# Design review: a nanobody against an archease domain

The target was an archease domain-containing protein from a Caldisericota bacterium; the sequence used may represent just one domain. The binding site centered on a β-strand, together with a neighboring strand, a helix and nearby loops.

Target sequence: MPIEEIKHTADIGIKVTGNSIEEVFSEAAKGVVNVAIEGKVEGDEEVHSFEFNGDTKEDLLVEWLNEVLYFLYEKGLVFKNLKKIVFVGEKVMIEAKFLKPENINYLLEIKSATYHNLKIEEKGKGFEVTVIFDT

Starting nanobody (VHH): QVQLQESGGGLVQAGGSLRLSCAASGSTKNILVMGWYRQAPGKEREQVAGITINGATFYADSVKGRFTISRDNDTVYLQMNSLKPEDTAVYYCAATNWLNGFDPSDINYWGQGTQVTVSS

All structures and outcomes here were predicted by computation, and none was checked in the laboratory. Numbering is sequential along each chain and follows no antibody scheme.

In the starting design, the first lead, CDR3 formed backbone hydrogen bonds with target Gly13 and Lys15. CDR1 lay against target Ile12, Val35 and Thr135, while CDR2 reached target Asn34 and Leu107. Each mutant was built from the current lead and compared with it.

## 1. L99S

Binder Leu99, in CDR3, made backbone hydrogen bonds with target Gly13 and Lys15 and rested against Ile14, Gly31 and Val35. The modeled change to serine appeared to impair binding severely, and the starting design was kept. No reliable pose emerged, suggesting that a small polar side chain could not replace the hydrophobic contact.

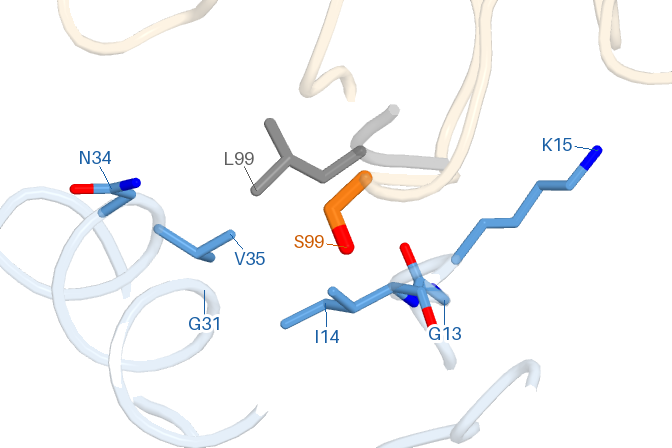
L99S laid onto the earlier pose near target Ile14, Gly31 and Val35, with the old side chain gray, the new one orange and target residues blue. Here and below, any dashes link polar atoms that lie close in one sampled model; the discussion ignores those that don't recur across predictions.

## 2. L32D/D106Y

Binder Leu32 touched target Ile12 and Val35, and binder Asp106 formed a salt bridge with target Lys15. The predicted interaction suffered greatly, and the mutant was dropped. It could not be placed with confidence. A charge against hydrophobic residues, the loss of the salt bridge, or both may have been responsible.

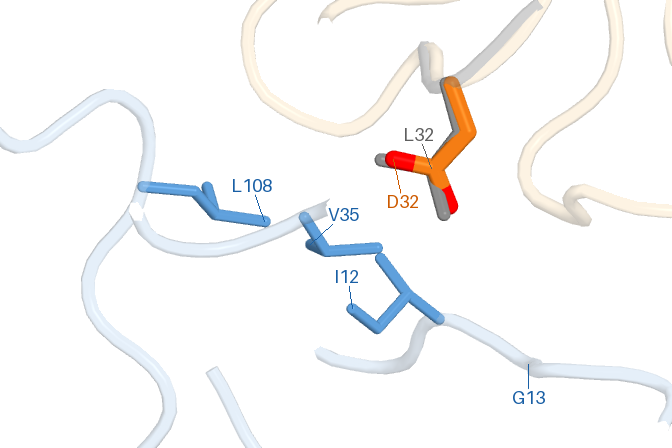
L32D laid onto the earlier pose, with target Ile12, Gly13, Val35 and Leu108.

## 3. N97L

Binder Asn97, in CDR3, shared a backbone hydrogen bond with target Gly13. With N97L in place, predicted binding fell, so asparagine stayed. The mutant's pose was uncertain. Because leucine offers the same backbone groups, the polar side chain probably had a role of its own.

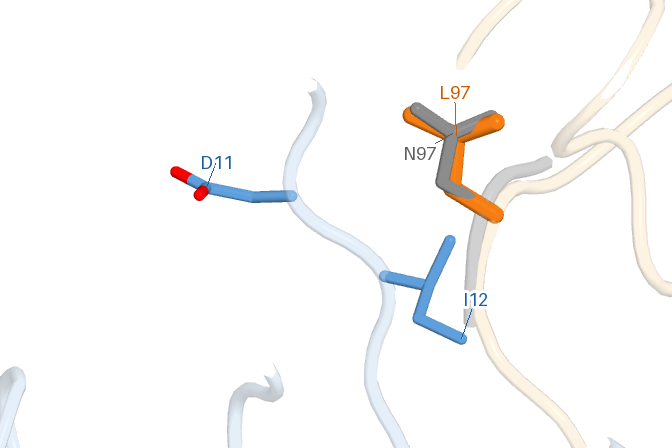
N97L beside target Asp11 and Ile12.

## 4. L99Y

This mutation put tyrosine where binder Leu99 met target Ile14, Gly31 and Val35. As modeled, it appeared to enhance binding, and the mutant became the current lead. Tyr99 preserved the backbone bonds and the contacts with target Ile14 and Val35, while touching Asn34 instead of Gly31. The larger ring may have fitted the surface between strand and helix more fully.

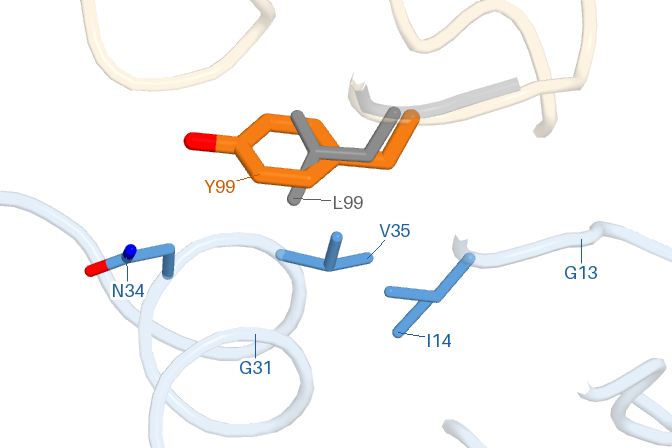
L99Y among target Gly13, Ile14, Gly31, Asn34 and Val35.

## 5. K29R/W98I

Binder Lys29, in CDR1, grazed target Leu108 and Thr135, while binder Trp98, in CDR3, covered target Gly13, Thr130 and Ile132. The computed interaction benefited greatly, and both mutations joined L99Y in the current lead.

Arg29 only brushed target Leu108, and Ile98 retained target Gly13 and Thr130. Binder Asp103 gained a salt bridge to target Lys15. Meanwhile, binder Asn30 lost a hydrogen bond to the backbone of target Thr9, and binder Asn54 lost its hold on target Asn34. A compact residue at 98 may have let CDR3 settle more favorably, although neither mutation's contribution was isolated.

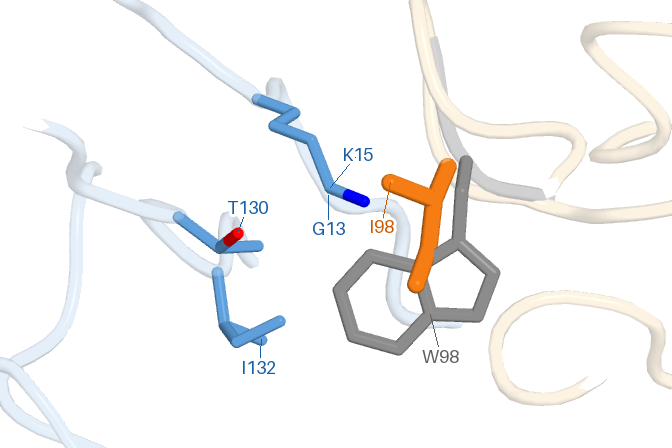
W98I with target Gly13, Lys15, Thr130 and Ile132.

## 6. I98W/Y99L

Two binder residues reverted: Ile98, which touched target Gly13 and Thr130, and Tyr99, which lay on target Ile14, Asn34 and Val35. With both reversions in place, predicted binding fell sharply, and the current lead was retained. No dependable pose was found, although the mutant differed from the start only by K29R. The earlier gains therefore seemed to require the CDR3 changes.

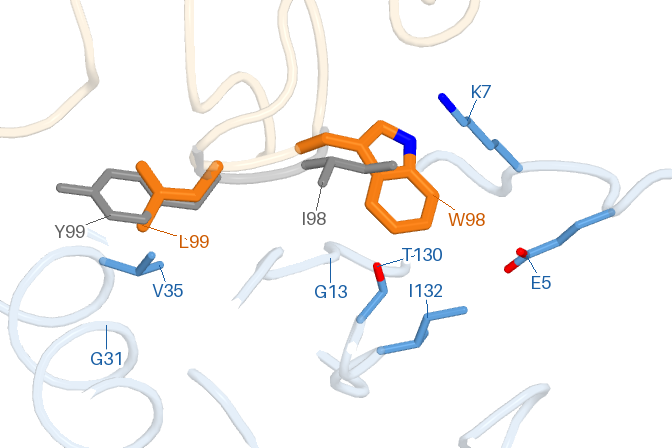
I98W/Y99L with surrounding target residues, including Gly13, Val35, Thr130 and Ile132.

## 7. N54T/I98N

Binder Asn54 now only skimmed target Asn34 and Leu107, whereas binder Ile98 sat against target Gly13 and Thr130. The modeled pair appeared to weaken binding greatly and was discarded. The complex had no well-defined arrangement. Replacing a nonpolar contact with an amide at 98 was a plausible cause, but N54T could have contributed.

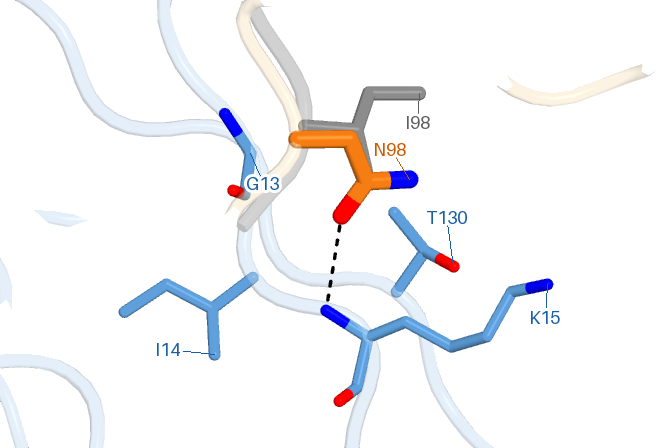
I98N near target Gly13, Ile14, Lys15 and Thr130.

## 8. N30E/Y99R

Binder Asn30 contacted target Ile12 and hydrogen-bonded to Thr135; binder Tyr99 spanned target Ile14, Asn34 and Val35. The predicted interaction suffered badly, leaving the current lead unchanged. No trustworthy pose remained. Both mutations brought charge to largely nonpolar surfaces, where shedding water would probably be costly.

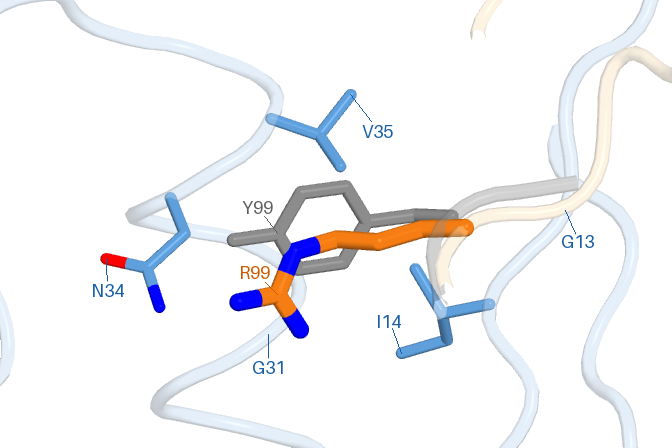
Y99R among target Gly13, Ile14, Gly31, Asn34 and Val35.

## 9. R29L/N54G/N100D

Binder Arg29 made glancing contact with target Leu108, as binder Asn54 did with target Asn34 and Leu107. Binder Asn100 leaned on target Lys15. With all three mutations in place, computed binding dropped steeply, and none was kept. Aspartate near a lysine might have seemed attractive, but the nanobody could not be reliably positioned, and the contacts did not reveal why.

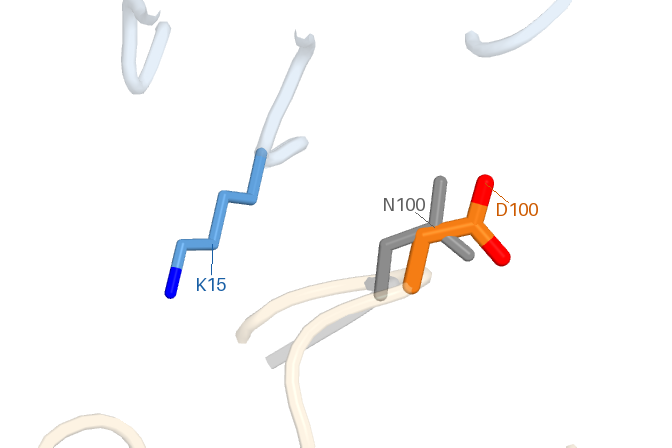
N100D beside target Lys15.

## 10. I53A/Y99T

Binder Ile53, in CDR2, rested on target Leu107, and binder Tyr99 on target Ile14, Asn34 and Val35. Shortening both appeared to impair modeled binding severely, so the current lead stood. The pose was again unresolved. Lost nonpolar surface was the likely reason, consistent with L99S, though either mutation could have mattered.

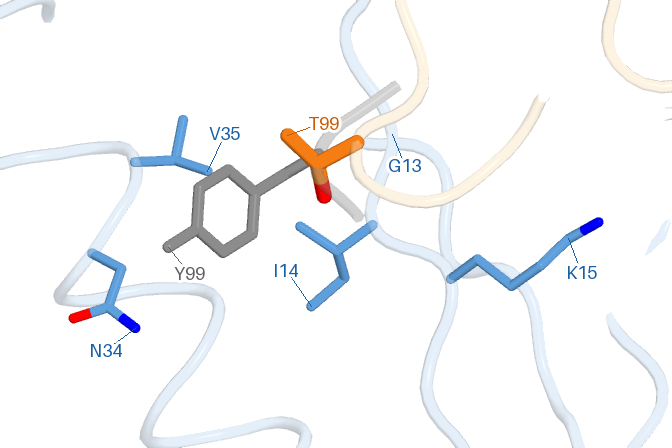
Y99T with target Gly13, Ile14, Lys15, Asn34 and Val35.

## 11. V33T

Binder Val33, in CDR1, had no persistent contact with the target. The predicted interaction benefited from V33T, which entered the current lead. Thr33 made no lasting contact either, and binder Asn100 stopped leaning on target Lys15. The contacts did not explain the gain; an indirect effect on loop shape was possible.

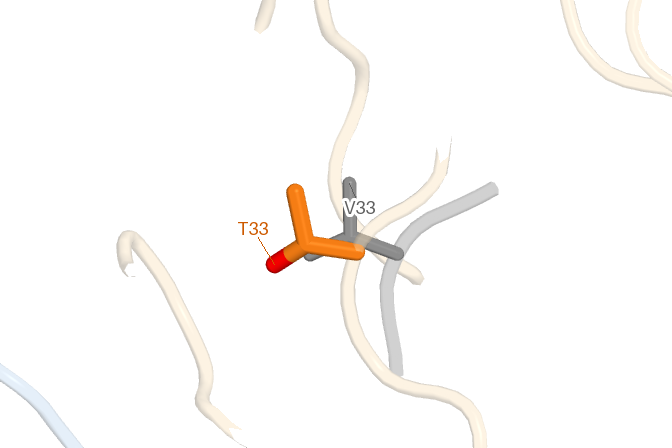
V33T, with no target residue close enough to be drawn.

## 12. D106E

Binder Asp106, in CDR3, was salt-bridged to target Lys15. With glutamate in place, predicted binding stayed about level, and aspartate was retained. Glu106 kept the bridge and also lay against the lysine, suggesting that either length of acidic side chain could serve.

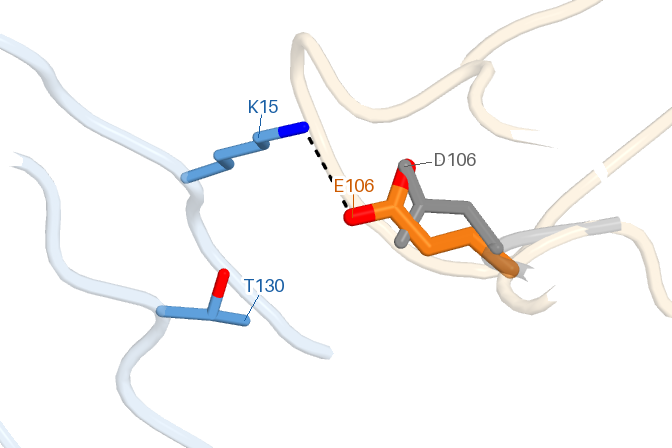
D106E with target Lys15 and Thr130.

## 13. N97I

In the current lead, binder Asn97 hydrogen-bonded to the backbone of target Asp11 and touched Ile12, besides its backbone bond with Gly13. The modeled isoleucine appeared to impair binding greatly and was not adopted.

Ile97 kept only the bond to target Gly13. Binder Arg29, Tyr99 and Asp103 lost their respective contacts with target Leu108, Ile14 and Lys15, although binder Ile53 and Asn100 regained target Leu107 and Lys15. Together with N97L, this suggested that the asparagine amide helped align CDR3 in a way aliphatic side chains could not.

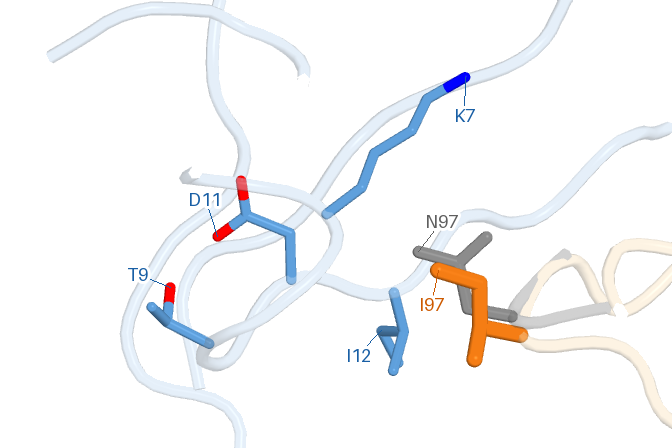
N97I near target Lys7, Thr9, Asp11 and Ile12.

## 14. G101Y/D106E

Binder Gly101 scarcely reached target Lys15, with which binder Asp106 formed its salt bridge. The computed interaction suffered heavily, and the mutant was set aside. Glu106 held the bridge, but Tyr101 found no stable partner. Binder Asp103 and Arg29 lost target Lys15 and Leu108 respectively, while binder Ile53 gained target Leu107. Since D106E alone was roughly neutral, G101Y was the likely cause, perhaps because the loop needed glycine's small size or flexibility.

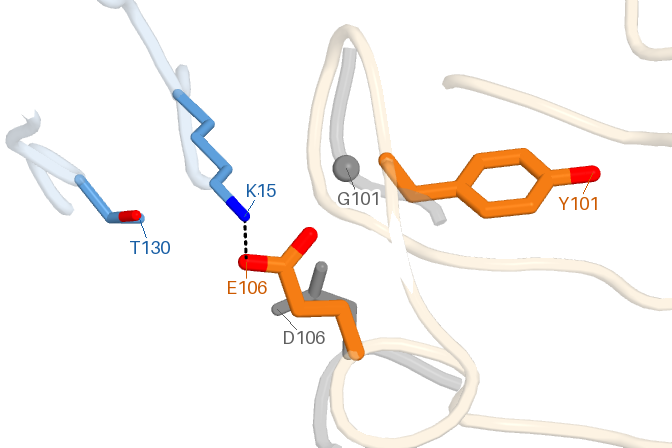
G101Y/D106E with target Lys15 and Thr130.

## 15. N30Y/F58D/P104I

Binder Asn30 by now touched only target Ile12. Binder Phe58, in CDR2, and Pro104, in CDR3, made no consistent target contact. With the three mutations in place, predicted binding rose, and this mutant became the current lead.

Tyr30 spread across target Ala10, Ile12, Leu108 and Thr135, while Asp58 and Ile104 found no steady partners. Binder Asn100 regained contact with target Lys15, including a hydrogen bond to its backbone. However, binder Ile98 lost target Thr130, and binder Asp103 came near the like-charged target Glu128. The ring's broader coverage was a plausible source of the gain, but its effect was not separated from the other two mutations.

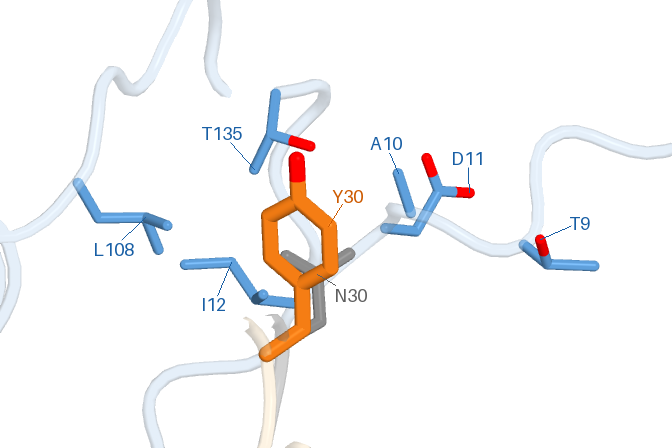
N30Y among target Thr9, Ala10, Asp11, Ile12, Leu108 and Thr135.

## The resulting design

The best design was mutant 15, carrying K29R/N30Y/V33T/F58D/W98I/L99Y/P104I. Its interface was confidently modeled, and it was predicted to bind far better than the start.

Final sequence: QVQLQESGGGLVQAGGSLRLSCAASGSTRYILTMGWYRQAPGKEREQVAGITINGATDYADSVKGRFTISRDNDTVYLQMNSLKPEDTAVYYCAATNIYNGFDISDINYWGQGTQVTVSS

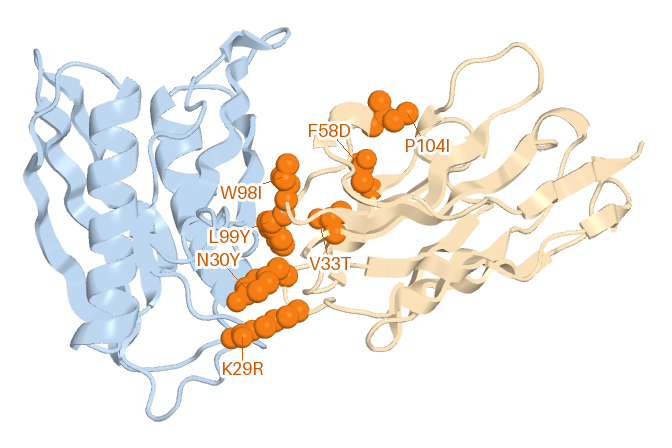
The final complex, with the target pale blue, the binder pale orange and side chains that differ from the start as orange spheres.

## What this target wants from a binder

The predictions favored a CDR3 whose backbone at positions 97 and 99 paired with target Gly13 and Lys15. Within that segment they preferred asparagine at 97, able to bond to the backbone of target Asp11, and tyrosine at 99, covering target Ile14, Asn34 and Val35. Compact, nonpolar Ile98 and aromatic Tyr30 were also favored in the binder, though both arrived with other mutations. Binder Thr33 helped without steady contact.

Around this core, the best models kept hydrophobic binder Leu32 against target Ile12 and Val35, and gathered binder Asn100 and the acidic Asp103 and Asp106 around target Lys15. Glutamate was tolerated at 106.

The clearest things to avoid in the binder were a small polar residue at 99, aliphatic replacements at 97 and bulk at 101. On the weaker evidence of combined mutations, the predictions also disfavored charge at 30, 32, 99 or 100, a polar residue at 98, and removal of the acid at 106.